# A minibinder against a bacterial glyoxalase-family protein

An arginine projects from a β-strand at the centre of this site, offering a partner both a charged tip and a long hydrocarbon stem. It belongs to the target, a bacterial glyoxalase/bleomycin resistance protein/dioxygenase. Every structure and outcome described here was computed, and none was measured.

Target sequence: MAFKPDGYTSVAPYLVLQDAQGTIDFLVKVFAAERLRIVRRDDDTILHGEVRIDDTVIMLADGQKDWPAIHSHVHIYVRDVDDVYARAIAAGAESVQAPMQKKDPDRRGGFRDAGGTTWWVAQQTK

Starting binder, 63 residues: SEHEDLRIRDGGKTAAELEKQEKEMIAELRAFSKKHGKASAQLTSPIRDEFAMLINRAKKAEQ

Predicted complex (target, then binder):
Amino acid sequence: MAFKPDGYTSVAPYLVLQDAQGTIDFLVKVFAAERLRIVRRDDDTILHGEVRIDDTVIMLADGQKDWPAIHSHVHIYVRDVDDVYARAIAAGAESVQAPMQKKDPDRRGGFRDAGGTTWWVAQQTK
Amino acid sequence: SEHEDLRIRDGGKTAAELEKQEKEMIAELRAFSKKHGKASAQLTSPIRDEFAMLINRAKKAEQ
């Protein structure tokens, strides 16, 4: 019937991380992410995890020797960039850029979570 | 907010026990996915790959 499940975008981030659980917890606190499916290995590392933010499912896994963790950059539009940024800093993220109005219609900022992902957050201000 | 949190248990298992666990875990994911459709290959493929590795390891230990 359909080539992909409902509720999943045709392109989505897949983050390979040093501490995928820590990143999941961060995304729940900061972006109100909804946990979906989490499959763990016996050693508690995450084989495959999924969280939904708004209309997008982000996939995650703990890195391994043959599939090592890497640091990524992810852009995300949010309803209130100042609130999200403040939540991120309160949750221990490192500031990359405080939110500021850009020459285009976006107010944007950036922060890096403990897992090394840089989140570029924006709100269209019109 | 419902979510699925599953864990592969590989310590002390025979290849036959791992095969049973794989089937049960896939079935459980399908049951959870009733509201969201069948589990996608993106979800089931890494599970099957992990079990294939564990089963091969267990078979070697049984020889």

That arginine, target Arg37, lay against binder Phe32 and Leu43 and formed a hydrogen bond with binder Ser33. A short binder strand and the following loop paired with the target backbone from Leu36 to Asp42. Each design below altered the baseline, meaning the best binder up to that point. Residues belong to the binder unless marked as the target's.

## The paired strand and the second helix

The first design made the change Leu6→Ala, where the backbone was hydrogen-bonded to target Ile38 and Arg40. Predicted affinity decreased sharply, and the binder could not be placed reliably. Alanine can form the same backbone bonds, so the leucine side chain probably helped support the strand.

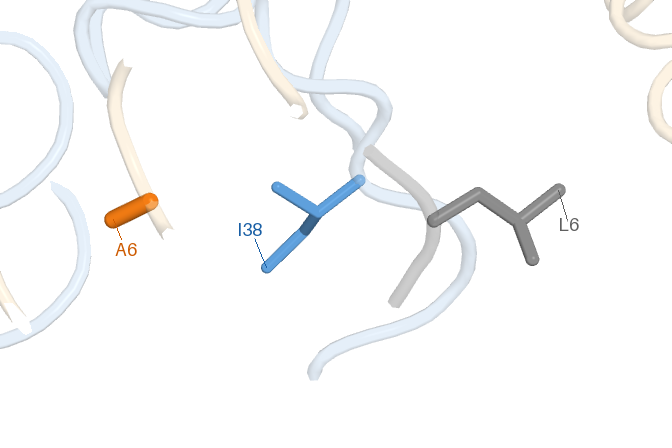
Leu6→Ala is overlaid on the earlier pose beside target Ile38, with the old side chain gray, the new one orange and the target blue. In every panel, a dashed line is a polar contact in that particular model; the discussion ignores those that don't recur across predictions.

Leu43→Asn replaced a helix residue that rested on target Arg37 and His48. This was predicted to weaken binding greatly, and no dependable arrangement of the complex emerged. A short, polar amide is probably a poor cover for an arginine stem and a histidine ring.

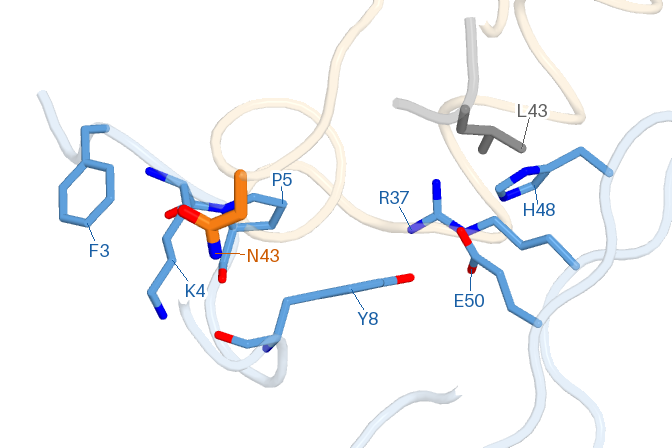
Leu43→Asn is overlaid on the earlier pose near target Pro5, Tyr8, Arg37 and His48.

Leu43→Met put a flexible, nonpolar chain at the same contact with target Arg37 and His48. The modelled interface deteriorated severely, again leaving the binder's position uncertain. Hydrophobicity alone was apparently insufficient, and leucine's branched shape may matter here.

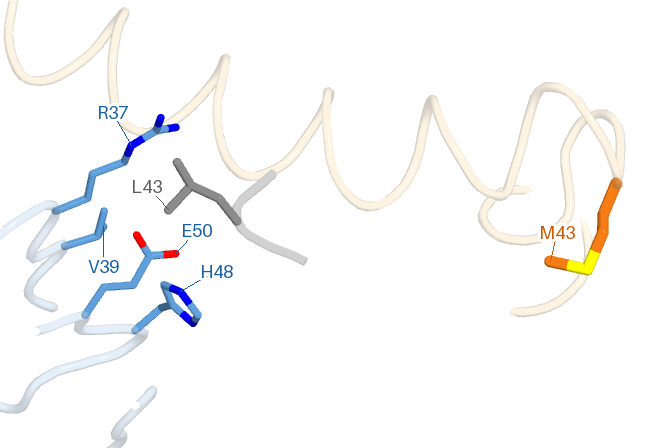
Leu43→Met is overlaid on the earlier pose among target Arg37, Val39, His48 and Glu50.

## Side chains along the strand

In Glu4→Tyr + Arg7→Leu, the glutamate had shared backbone bonds with target Leu36 and Ile38. The arginine had lain against the like-charged target Arg40, bonded to the backbone of target Arg41 and formed a salt bridge with target Asp44. Predicted affinity was about unchanged, so the baseline stayed. Tyr4 reached target Arg37, while Leu7 touched target Arg40 and Asp42. New packing may have offset the lost salt bridge, but the two effects could not be separated.

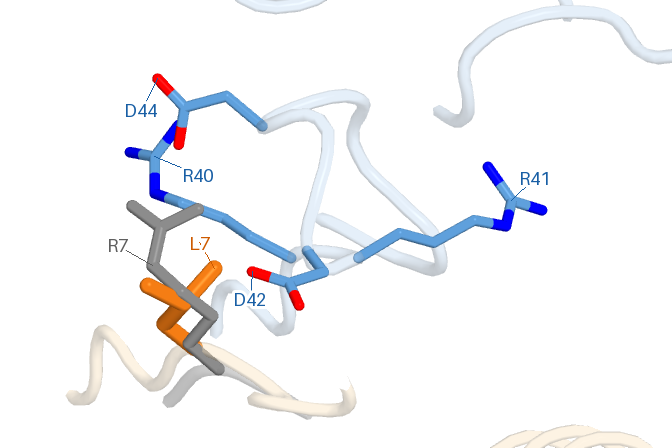
Arg7→Leu is shown with target Arg40, Arg41, Asp42 and Asp44.

Glu4→Leu changed only the glutamate paired with target Leu36 and Ile38. It was predicted to boost binding greatly and became the baseline. Leu4 kept the backbone bonds and added packing against target Arg37. Glutamate might seem the natural partner for arginine, but it had formed no salt bridge, and covering the hydrocarbon stem was probably more useful.

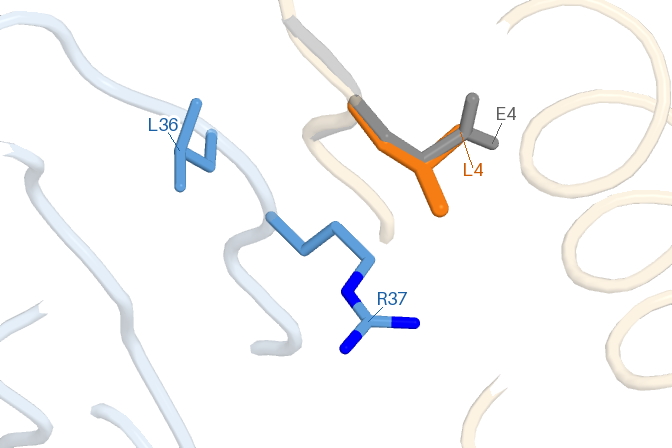
Glu4→Leu is shown beside target Leu36 and Arg37.

## The second helix and the strand's flanks

Ile47→Tyr enlarged a helix residue that sat on target Val39. The modelled interface deteriorated. Tyrosine still touched that valine, but Leu43 lost contact with target His48, suggesting that the ring disturbed neighbouring packing.

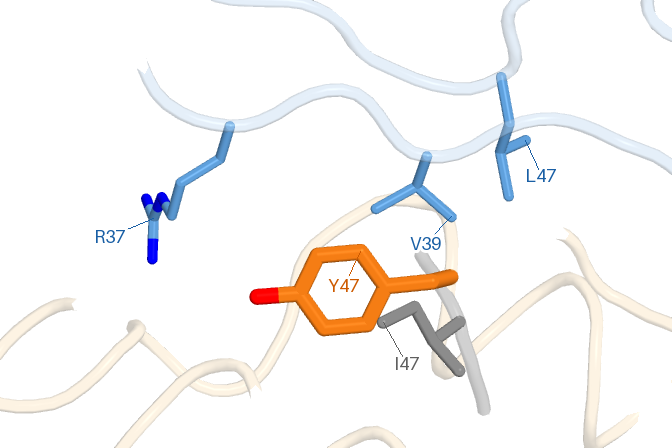
Ile47→Tyr is shown with target Arg37, Val39 and Leu47.

Arg9→Ile altered a loop residue that, in this baseline, formed a salt bridge with target Asp42. The change was predicted to impair binding severely, and the complex had no trustworthy pose. Losing the charge pair may have contributed, as may placing a β-branched residue, which forks close to the backbone, in this loop.

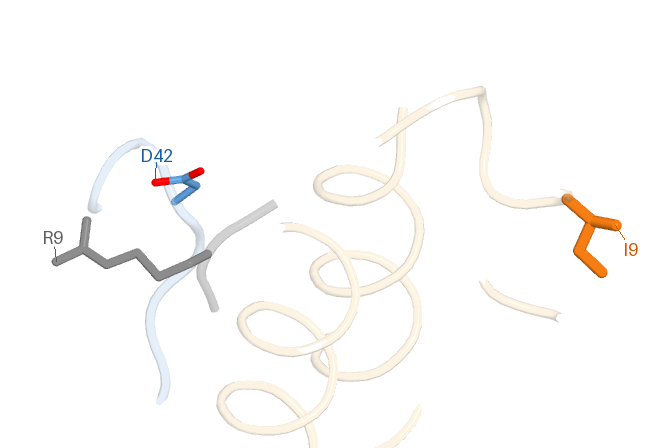
Arg9→Ile is overlaid on the earlier pose next to target Asp42.

His3→Tyr + Gln42→Leu replaced a histidine lying on target Arg35 and Leu36 and a glutamine with no consistent partner in the baseline. Predicted binding held roughly level, and neither change was kept. Tyr3 extended to target Ile38 and Leu42 grazed target Met59, apparently with little net benefit.

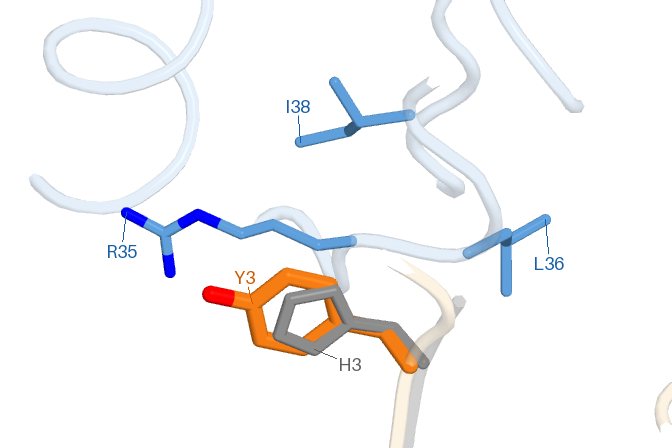
His3→Tyr is shown against target Arg35, Leu36 and Ile38.

## The middle of the strand

Leu6→Tyr + Arg7→Lys changed the leucine paired with target Ile38 and Arg40, along with the arginine touching target Arg40 and Asp44. Predicted affinity decreased. The backbone bonds and salt bridge survived, and Lys7 added a hydrogen bond to the backbone of target Asp42. The contacts therefore did not explain the loss, and neither change could be blamed alone.

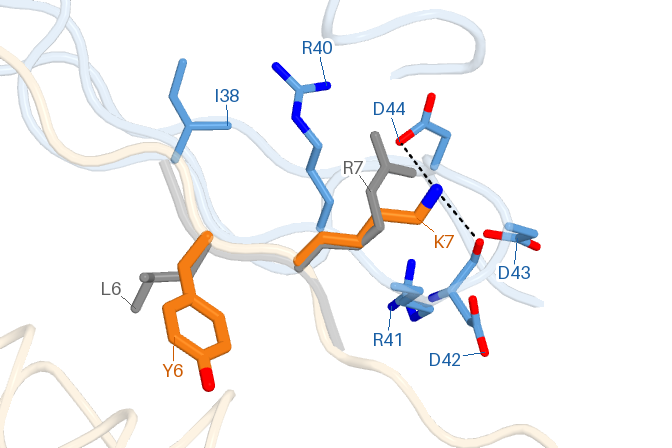
Leu6→Tyr + Arg7→Lys is shown along target Ile38 and Arg40 through Asp44.

Leu6→Val placed a smaller branched residue opposite target Ile38 and Arg40. The modelled interface fared about as well as before, and leucine stayed. Val6 kept the backbone bonds and touched target Val39, as did Leu29, while Leu4 and Leu43 lost contact with target Arg37. These gains and losses may have cancelled.

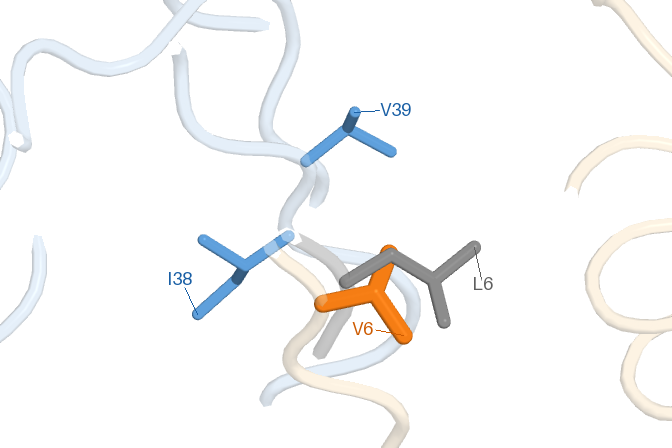
Leu6→Val is shown beside target Ile38 and Val39.

## The loops and the neighbouring strand

Lys38→Leu removed a positive charge that sat near target Arg52, in the loop between the binder's helices. This design was predicted to strengthen binding and became the baseline, with Leu4 carried along. Leu38 settled against target Leu36 and Arg37, and the backbone of Ala39 gained a hydrogen bond to that arginine. Relief of repulsion and added nonpolar packing probably both helped.

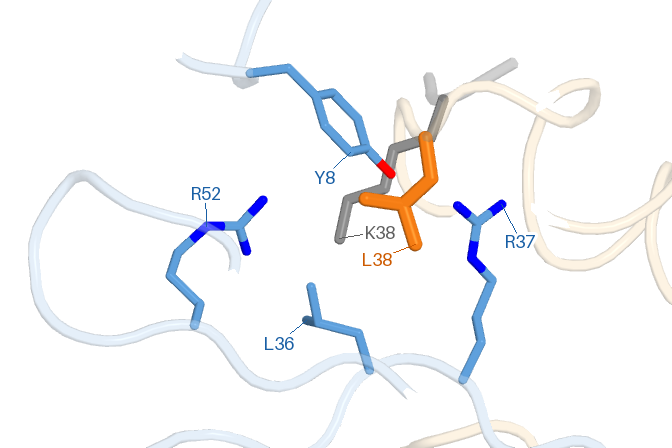
Lys38→Leu is shown among target Tyr8, Leu36, Arg37 and Arg52.

Arg9→Lys exchanged one positive residue for another at a position that now only brushed target Asp42. Predicted affinity scarcely moved, so arginine remained. Lysine made the same glancing contact, suggesting that arginine's particular tip was dispensable.

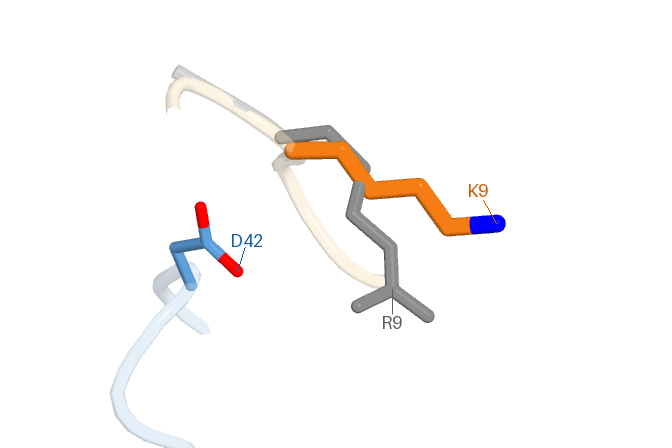
Arg9→Lys is shown near target Asp42.

Leu6→Trp brought a large ring system to the position paired with target Ile38 and Arg40. It was predicted to diminish binding. The backbone bonds persisted and Met25 and Leu43 gained contact with target Val39, but tryptophan itself added no packing on the target. Taken with the alanine, valine and tyrosine designs, this suggested a preference for a medium-sized aliphatic side chain.

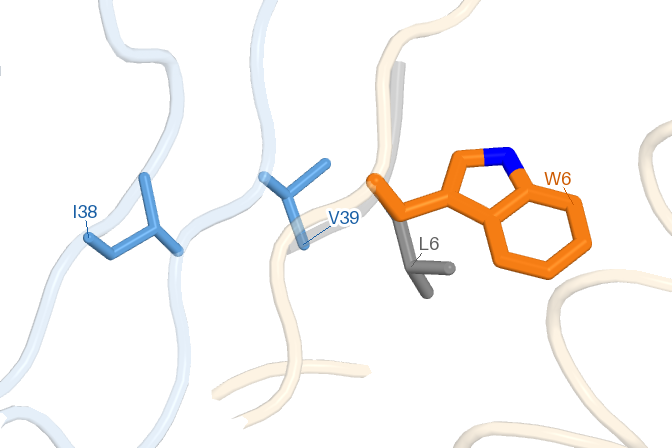
Leu6→Trp is shown with target Ile38 and Val39.

Leu38→Phe substituted a ring for the leucine resting on target Leu36 and Arg37. The modelled interface deteriorated. Phenylalanine kept both contacts and reached target Tyr8, while Arg7 lost a hydrogen bond to the backbone of target Asp42. The extra bulk may have shifted the binder, so touching more residues need not mean fitting better.

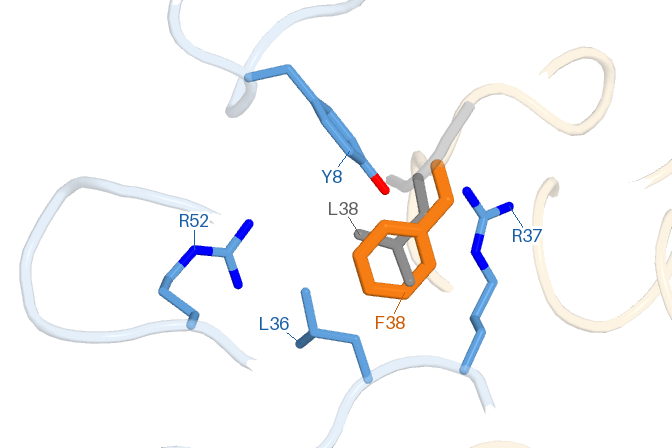
Leu38→Phe is shown among target Tyr8, Leu36, Arg37 and Arg52.

## The rim of the interface

In Ala39→Ser + Glu50→Tyr, the alanine had touched target Pro5 and Tyr8 and bonded through its backbone to target Arg37. The glutamate had lain on target Leu47 and formed a salt bridge with target Arg41. Predicted binding was essentially unaltered, and the baseline stood. Ser39 lost contact with target Tyr8, while Tyr50 rested on target Arg41 and Leu47. Its ring may have compensated for the missing salt bridge.

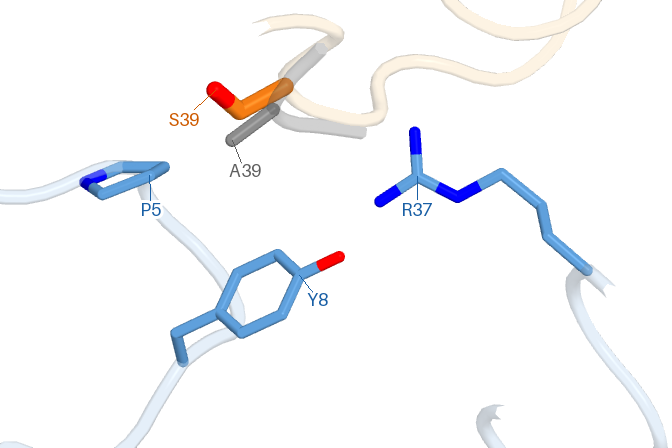
Ala39→Ser is shown with target Pro5, Tyr8 and Arg37.

His3→Tyr + Arg9→Leu changed the histidine on target Arg35 and Leu36 and the arginine skimming target Asp42. Predicted affinity stayed about the same, and the pair was not kept. Tyr3 again reached target Ile38, and Leu9 made only faint contact with target Asp42. Position 9 could thus lose its charge in this setting, so the earlier isoleucine result may have reflected β-branching or the different baseline.

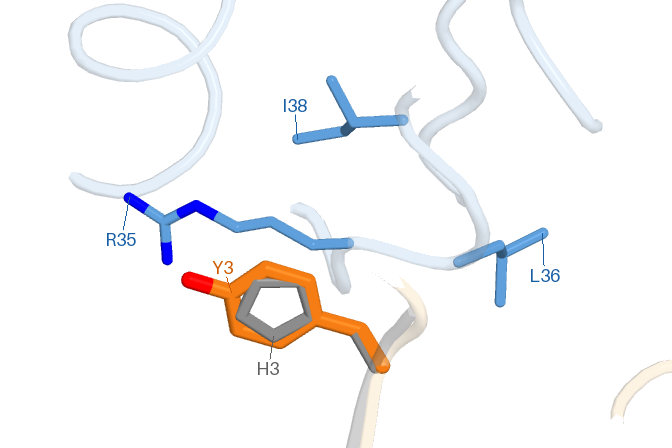
His3→Tyr is shown beside target Arg35, Leu36 and Ile38.

His3→Tyr + Pro46→Ile combined the same change beside target Arg35 and Leu36 with replacement of a helix proline lying on target His48. The pair was predicted to improve binding and became the baseline. Tyr3 added target Ile38, Ile46 spanned target Leu47 and His48, and Leu43 gained target Val39. Isoleucine offers more nonpolar surface and restores a backbone hydrogen-bond donor, which may have suited the helix. It was never tried alone, however, so the gain belonged to the pair.

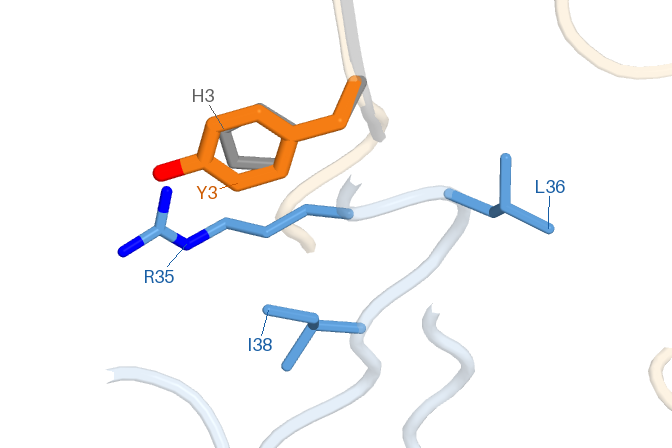
His3→Tyr is shown with target Arg35, Leu36 and Ile38.

## The whole interface

The best design overall carried His3→Tyr + Glu4→Leu + Lys38→Leu + Pro46→Ile. Its interface was modelled with confidence, and its predicted binding was far stronger than that of the start.

Final binder: SEYLDLRIRDGGKTAAELEKQEKEMIAELRAFSKKHGLASAQLTSIIRDEFAMLINRAKKAEQ

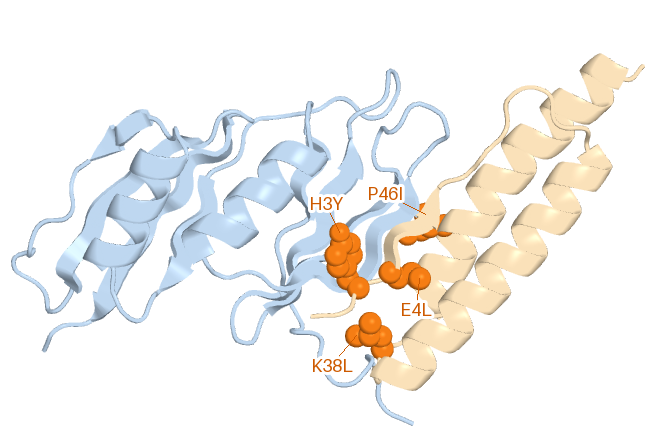
The final complex is shown with the target pale blue, the binder pale orange and the side chains that differ from the start as orange spheres.

The predictions favor a binder that pairs its backbone with target Leu36 through Asp42, using positions 4, 6 and 8, and surrounds target Arg37 with nonpolar side chains. Leu4, Phe32, Leu38 and Leu43 supplied that cover, while Ser33 and the Ala39 backbone supplied hydrogen bonds. They also favor leucine or valine at position 6, isoleucine at 47 over target Val39, and Ile46 over target Leu47 and His48 in combination with Tyr3. Around this core, the best design kept salt bridges from Asp5, Arg7 and Glu50 to target Arg40, Asp44 and Arg41 respectively, although the latter two could be replaced in paired changes with little predicted effect.

The predictions disfavor alanine at position 6, asparagine or methionine at 43, isoleucine at 9, lysine at 38 near target Arg52, and aromatic rings at 6, 38 and 47. At the centre of this site, they favor branched aliphatic side chains of moderate size.